Student: The target is a cytoplasmic protein from unclassified Bacillota, possibly just one domain of it. The site is a surface formed by a helix and the neighbouring strands, and the binder is a 64-residue minibinder.

Target sequence: MRVAVSVFDLHIPGVTSLKGKRKVIKSLIHRLRNRFNLSVSEIGYQDLWQRAELGMAVVCYNGAGTDSILEQIFTFIEAENGIEIIATRSEHY

Starting binder: SREARMAELRRLIKRYSRKIFKLEQYLQELAGTGDEEMKAGIRQTIRIKRRLKKKTVAELEALQ

Here is the predicted structure of the unmutated complex.
């Protein structure tokens, strides 16, 4: 059993208010929780309109599964119109 | 359809290429600065995008 911990630094260029950003991020977090067996929270840039930092943890059966699930999560986030991943950090335990 | 899927794959490949280029430029702008954790995070994102682009190119070639 492995735990993958990832941090995604996001840019959201189409947002024009803090309320708008929070709605986009809340919707993304909800969809991530529904699609993947993971824990996720916004952990940085809470007061910025066009930036968000998401932290997440996911349980996998093996190390090969952790790389695959990271790519699936990455692709899922990047499929969201108007969200871009700038930086990604990952660790496994 | 096959033509619609191929057009979508071509668009996705171009998007990956554009995003990778922008992130590589950002890394270059940060070269003289000291935030090594941010630079490593950007490099990881580029690595993932390059892997995804390669898979997308392979899928397009299989349809041709």
């Amino acid at each position: 059993m492995r735990v993958a911990v990832s941090v995604f630094d996001l840019h959201i260029p189409g947002v024009t208010s803090l309320k708008g950003k929070r709605k986009v991020i809340k919707s993304l977090i909800h969809r991530l929780r529904n699609r993947f067996n993971l824990s996720v929270s916004e952990i940085g840039y809470q007061d910025l309109w066009q930036r968000a930092e998401l932290g997440m943890a996911v349980v996998c059966y093996n190390g090969a599964g952790t790389d695959s699930i990271l790519e699936q999560i990455f692709t899922f986030i990047e499929a969201e119109n108007g969200i871009e991943i700038i930086a990604t950090r990952s660790e496994h335990y | 359809s096959r033509e619609a899927r191929m057009a979508e794959l071509r668009r996705l490949i171009k998007r990956y290429s554009r995003k990778i280029f922008k992130l590589e430029q950002y890394l270059q702008e940060l070269a003289g600065t000291g935030d090594e954790e941010m630079k490593a995070g950007i490099r990881q994102t580029i690595r993932i995008k390059r892997r995804l682009k390669k898979k997308t190119v392979a899928e397009l070639e299989a349809l041709q």

Tutor: All the structures and outcomes here are computed predictions, with no experimental check. The target's helix presents Glu71, Phe74, Thr75 and Glu78, and a strand runs alongside from Glu84 to Ser90. The binder's second helix meets both, while its first helix reaches target Glu84 and Ile86.

Student: Binder Gly41, in the second helix, forms a backbone-to-backbone hydrogen bond with target Thr88. What does Gly41→Trp do?

Tutor: It is predicted to be neutral, so glycine stays. Tryptophan lies against target Arg89. The backbone bond and several other Thr88 contacts disappear, while the first helix gains contacts with target Glu78 and Ala79, which may compensate.

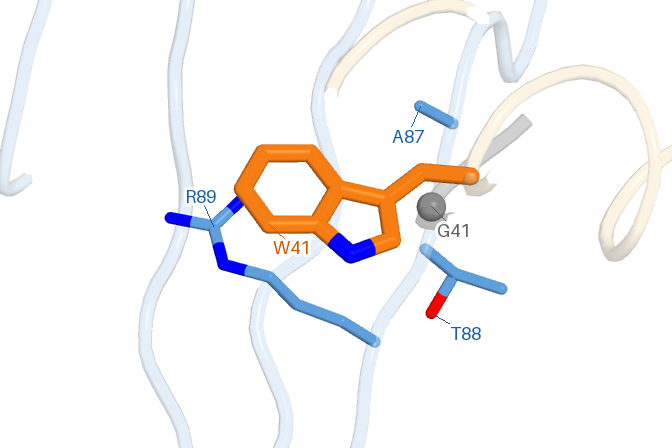
Gly41→Trp beside target Ala87, Thr88 and Arg89, with the old side chain gray, the new one orange and target residues blue. Throughout, dashed lines are the polar contacts of just the one model drawn; the text counts only contacts that most of the models share.

Student: Binder Arg51, further along that helix, makes a salt bridge with target Glu71. How about Arg51→Asp?

Tutor: This design underperforms the start in silico. Aspartate puts a negative charge near Glu71, probably turning attraction into repulsion, and binder Gln44 and Ile48 lose contact with target Thr88.

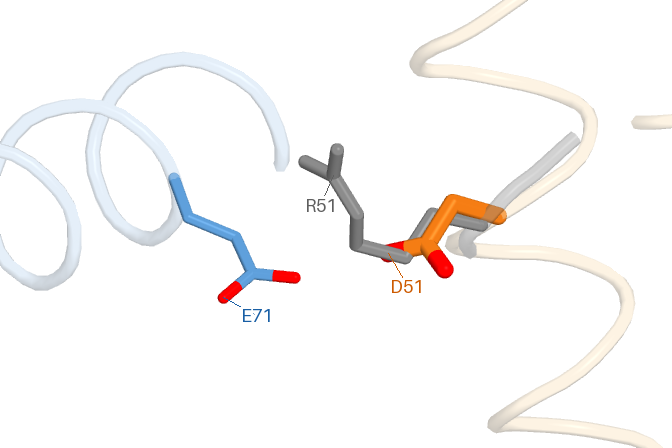
Arg51→Asp beside target Glu71.

Student: Binder Glu37, also in the second helix, rests against target Arg89 and forms a salt bridge with it. What follows from Glu37→Thr?

Tutor: The predicted effect is neutral, and the mutation is not kept. Threonine only grazes Arg89, which suggests that this salt bridge contributes little.

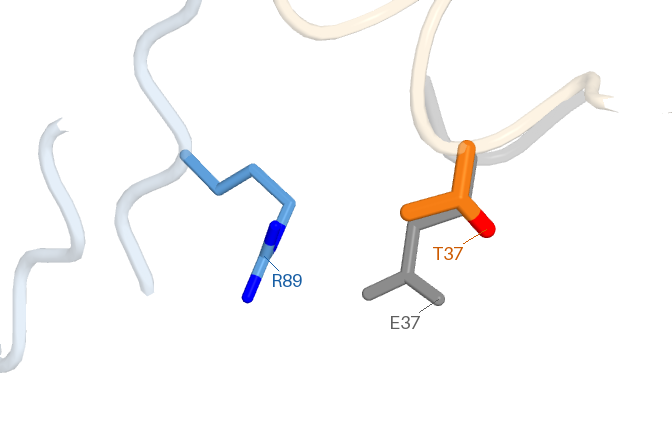
Glu37→Thr beside target Arg89.

Student: In the first helix, binder Tyr26 leans on target Ile86. What about Tyr26→Ser?

Tutor: That brings a large predicted loss. The binder can no longer be placed reliably, so new contacts are unknown. Serine may be too small to cover Ile86 or support the binder's own fold.

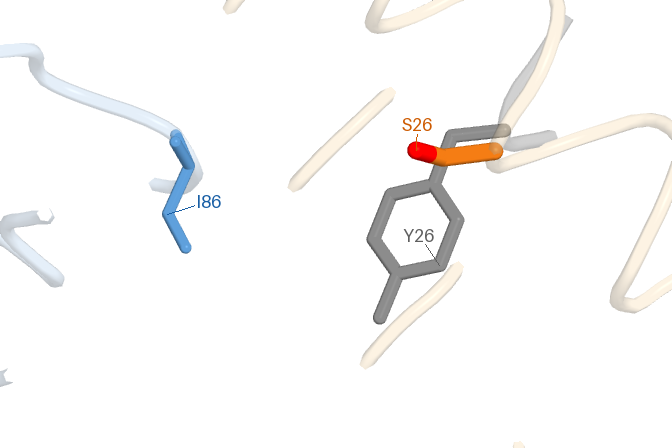
Tyr26→Ser with target Ile86.

Student: Binder Thr45 sits among target Phe74, Ile85 and Ile86, and hydrogen-bonds to the backbone and side chain of Thr88. How does Thr45→Phe fare?

Tutor: It is predicted to be strongly deleterious, with no dependable binding arrangement. Phenylalanine lacks the hydroxyl for hydrogen bonding and is probably too bulky for this spot.

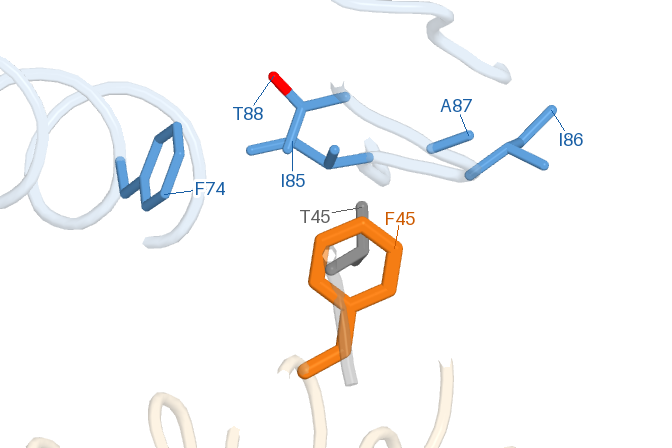
Thr45→Phe with target Phe74, Ile85, Ile86, Ala87 and Thr88.

Student: Back at binder Gly41, with its backbone bond to target Thr88, what does Gly41→Val do?

Tutor: It underperforms the start by a wide margin in silico, and the binder's placement becomes uncertain. Size alone cannot explain this, since tryptophan is tolerated. Valine branches right beside the backbone, which may crowd the target strand or strain the helix.

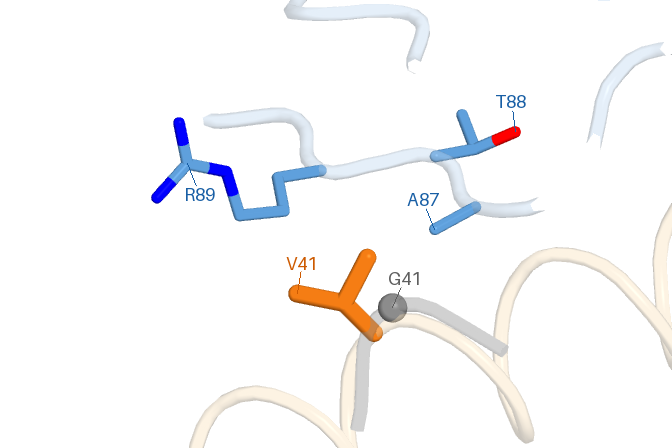
Gly41→Val laid onto the earlier design's pose, with target Ala87, Thr88 and Arg89.

Student: And Tyr26→Arg, replacing the binder's ring against target Ile86?

Tutor: It gives a predicted loss. Arginine finds no lasting partner, and binder Ile48 leaves target Thr88. Together with serine, this suggests that polar replacements cannot supply the ring's packing.

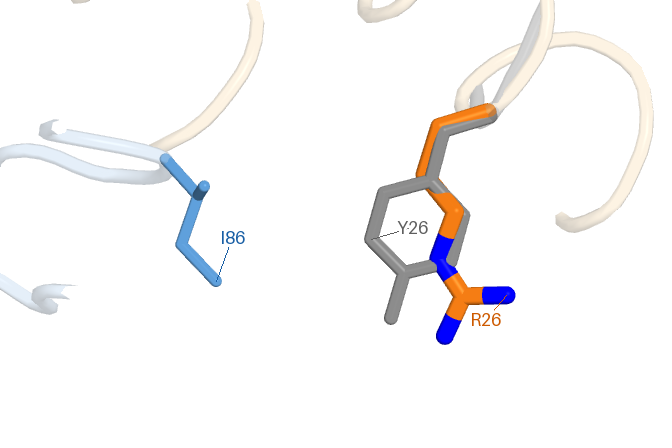
Tyr26→Arg with target Ile86.

Student: Binder Gln44, in the second helix, touches target Thr88. What happens with Gln44→Leu?

Tutor: It is predicted to be beneficial, and this becomes the best design so far. Leucine contacts both Thr88 and Arg89, while binder Ile48 reaches target Leu70 and binder Arg51 settles against target Glu71. A nonpolar, helix-friendly side chain may seat the helix more snugly.

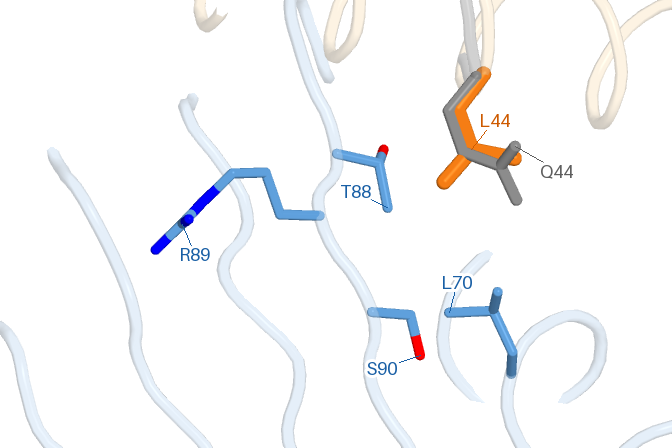
Gln44→Leu with target Leu70, Thr88, Arg89 and Ser90.

Student: On that design, consider Tyr26→Phe, Glu37→Leu and Arg51→Ile together. Binder Tyr26 now just brushes target Ile86, while Glu37 and Arg51 form salt bridges with target Arg89 and Glu71.

Tutor: The combination is a large predicted loss. Phe26 has no stable contact, Leu37 touches Arg89 without pairing charges, and Ile51 hardly reaches Glu71. Losing both salt bridges may matter, but no single mutation can be blamed.

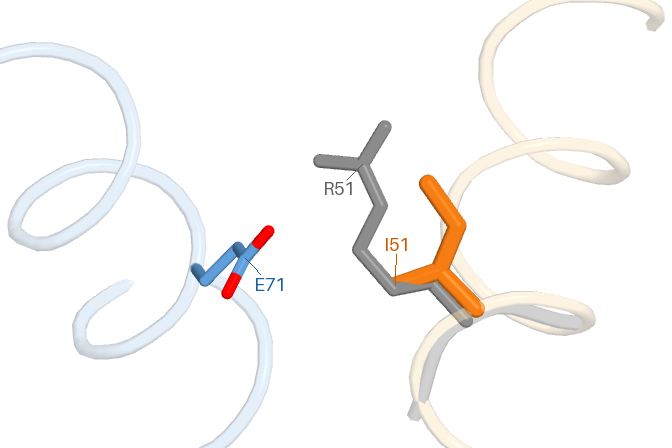
Arg51→Ile beside target Glu71.

Student: Binder Ile48 fits against target Leu70 and Phe74. What does Ile48→Val change?

Tutor: In silico it falls far below the best design so far. Valine keeps Phe74 but loses Leu70, so the extra carbon of isoleucine probably helps fill this hydrophobic patch.

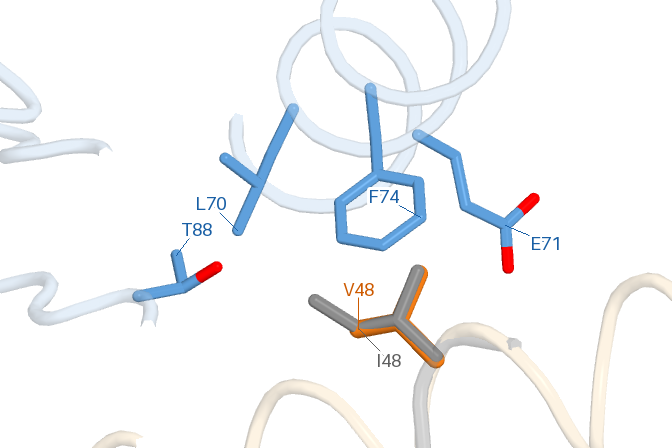
Ile48→Val with target Leu70, Glu71, Phe74 and Thr88.

Student: What about Glu37→Arg, Lys49→Arg and Leu52→Asn? Binder Glu37 pairs with target Arg89, binder Lys49 pairs with target Glu78, and both Lys49 and Leu52 touch target Phe74.

Tutor: Together they are predicted to be strongly deleterious. Arg49 retains the lysine's contacts and adds a hydrogen bond to the backbone of target Ile85. However, Arg37 brings positive charge near Arg89, and Asn52 trades Phe74 for a hydrogen bond to target Thr75. Repulsion, lost packing or both could be responsible.

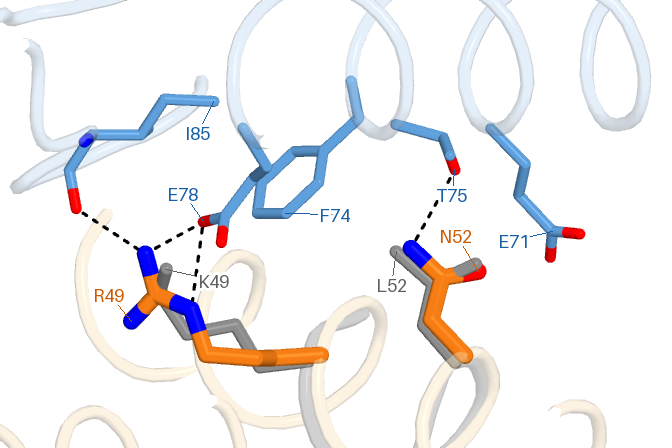
Lys49→Arg and Leu52→Asn with target Glu71, Phe74, Thr75, Glu78 and Ile85.

Student: Next come Leu12→Lys, Leu44→Arg and Lys49→Tyr. Binder Leu12, in the first helix, has no regular target contact. Leu44 lies on target Thr88 and Arg89, and Lys49 meets target Phe74 and Glu78.

Tutor: This design outperforms the Leu44 design in silico, and all three mutations carry forward. Lys12 stays off the target, Arg44 keeps the leucine's partners, and Tyr49 lies against Phe74 and Glu78, hydrogen-bonding to the latter. In the first helix, Tyr16 touches Glu78, while Arg15 and Lys22 gain salt bridges to target Glu78 and Glu84. This broader interface may outweigh lost packing, including binder Ile48 on target Leu70, though the credit cannot be divided.

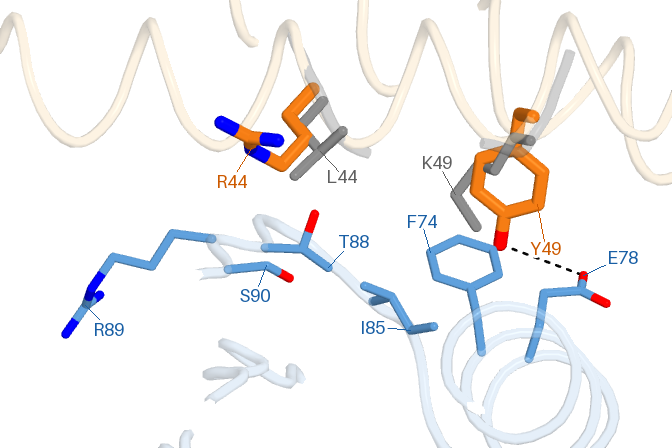
Lys49→Tyr and Leu44→Arg with target Phe74, Glu78, Ile85, Thr88, Arg89 and Ser90.

Student: From there, what do Arg15→Phe, Ile42→Tyr and Arg51→Lys do? The binder's arginines pair with target Glu78 and Glu71 respectively, and Ile42 skims target Ile86 and Ala87.

Tutor: The predicted loss is large, and no trustworthy pose emerges. Phenylalanine cannot form a salt bridge and tyrosine might crowd the strand, but there are no reliable contacts to settle it.

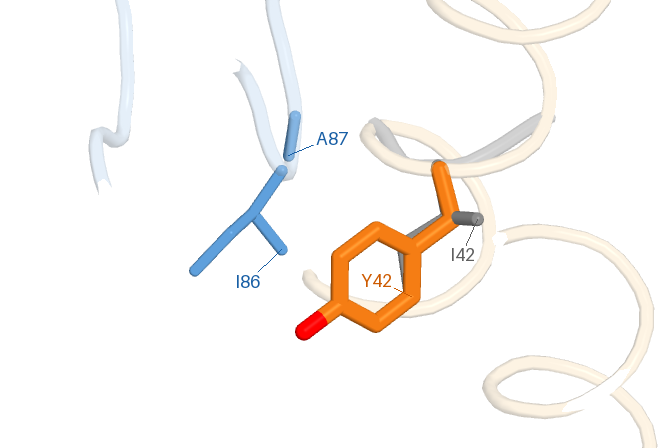
Ile42→Tyr laid onto the earlier design's pose, with target Ile86 and Ala87.

Student: How about Arg15→Tyr, Arg44→Gln and Tyr49→Leu? Binder Arg15 and Tyr49 both engage target Glu78, Tyr49 also covers target Phe74, and Arg44 spans target Thr88 and Arg89.

Tutor: That set greatly underperforms in silico. Tyr15 hydrogen-bonds to Glu78 in place of the salt bridge, Gln44 touches only Thr88, and Leu49 only Phe74. Binder Tyr16 also leaves Glu78. The thinner packing plausibly costs more than a new salt bridge from binder Lys19 to Glu78 returns.

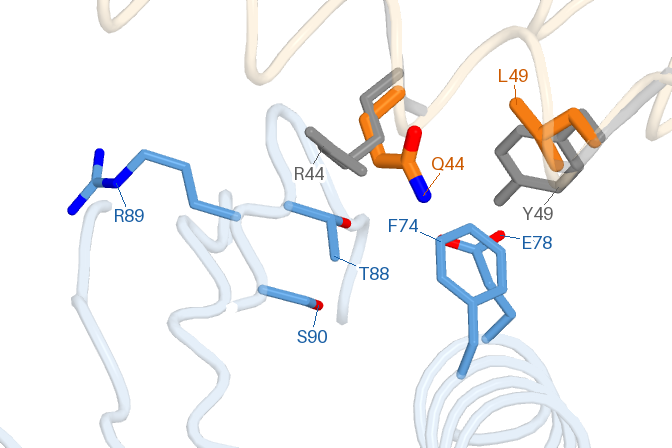
Tyr49→Leu and Arg44→Gln with target Phe74, Glu78, Thr88, Arg89 and Ser90.

Student: What if the only mutation is Arg44→His, where the binder rests on target Thr88 and Arg89?

Tutor: That yields a predicted gain and becomes the best design so far. Histidine gives up Arg89 but stays against Thr88, hydrogen-bonding to its backbone and side chain. The compact polar ring seems well matched to this strand.

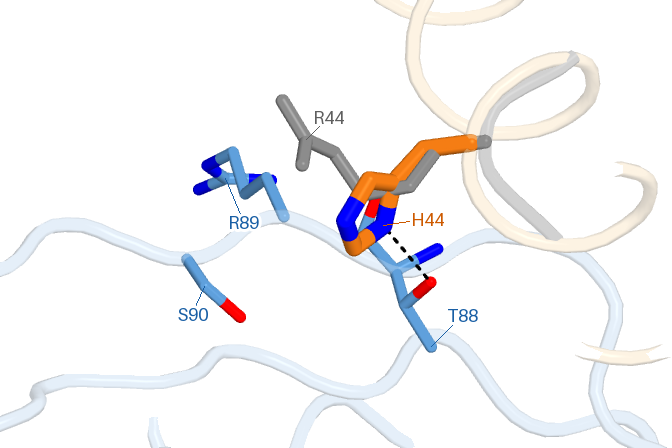
Arg44→His with target Thr88, Arg89 and Ser90.

Student: Binder Leu52 now contacts target Glu71 and Phe74. What does Leu52→Trp do?

Tutor: It is predicted to be strongly deleterious. Tryptophan hydrogen-bonds to Glu71 and touches target Phe74, Thr75 and Glu78, but binder Tyr16 loses Glu78 and binder Lys55 loses its salt bridge to Glu71. The large ring may make its contacts at its neighbours' expense.

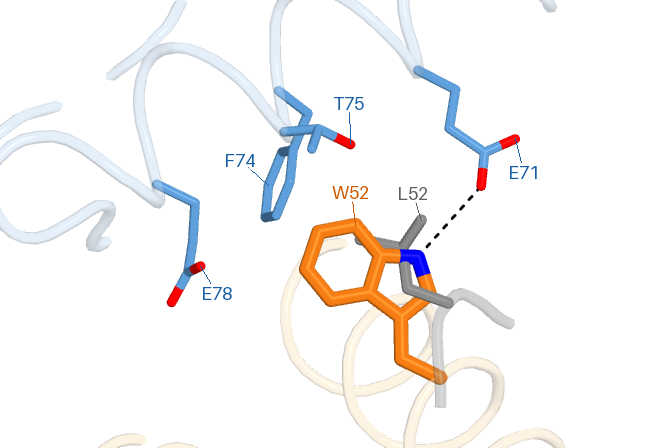
Leu52→Trp with target Glu71, Phe74, Thr75 and Glu78.

Student: Which design is best overall?

Tutor: The one that differs from the start by Leu12→Lys, Gln44→His and Lys49→Tyr. It far outperforms the start in silico, and its interface is predicted with confidence.

Final binder: SREARMAELRRKIKRYSRKIFKLEQYLQELAGTGDEEMKAGIRHTIRIYRRLKKKTVAELEALQ

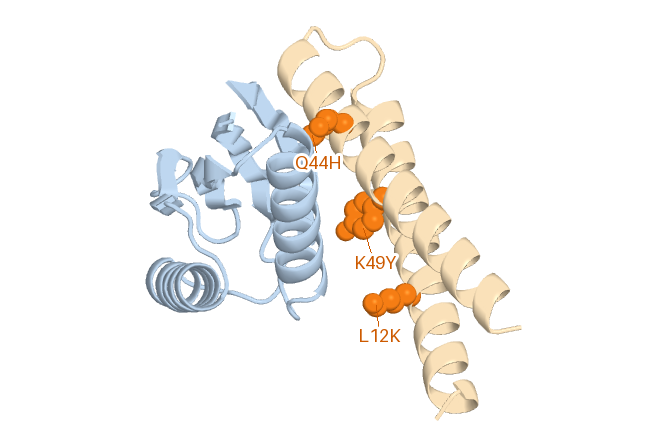
The whole final complex, with the target pale blue, the binder pale orange and side chains that differ from the start as orange spheres.

Student: So what does this target want from a binder?

Tutor: Along the strand, the predictions favor hydrogen bonds to target Thr88 from the binder's Gly41 backbone, His44 and small, polar Thr45, with Leu23 against target Ile86 and Tyr26 retained nearby. Around target Phe74, they favor well-fitted hydrophobic side chains at binder Ile48 and Leu52, plus Tyr49, whose hydroxyl can reach target Glu78. They also favor positive charges facing the target's acids: binder Arg15 at Glu78, Lys22 at Glu84, and Arg51 or Lys55 at Glu71. Binder position 37 appears less demanding, since threonine is tolerated.

On the binder, the predictions argue against an acid at 51, valine at 41, bulky rings at 45 or 52, a shorter side chain at 48, and serine or arginine at 26. Extra contacts from one residue are not enough to expect tighter binding if its neighbours lose theirs.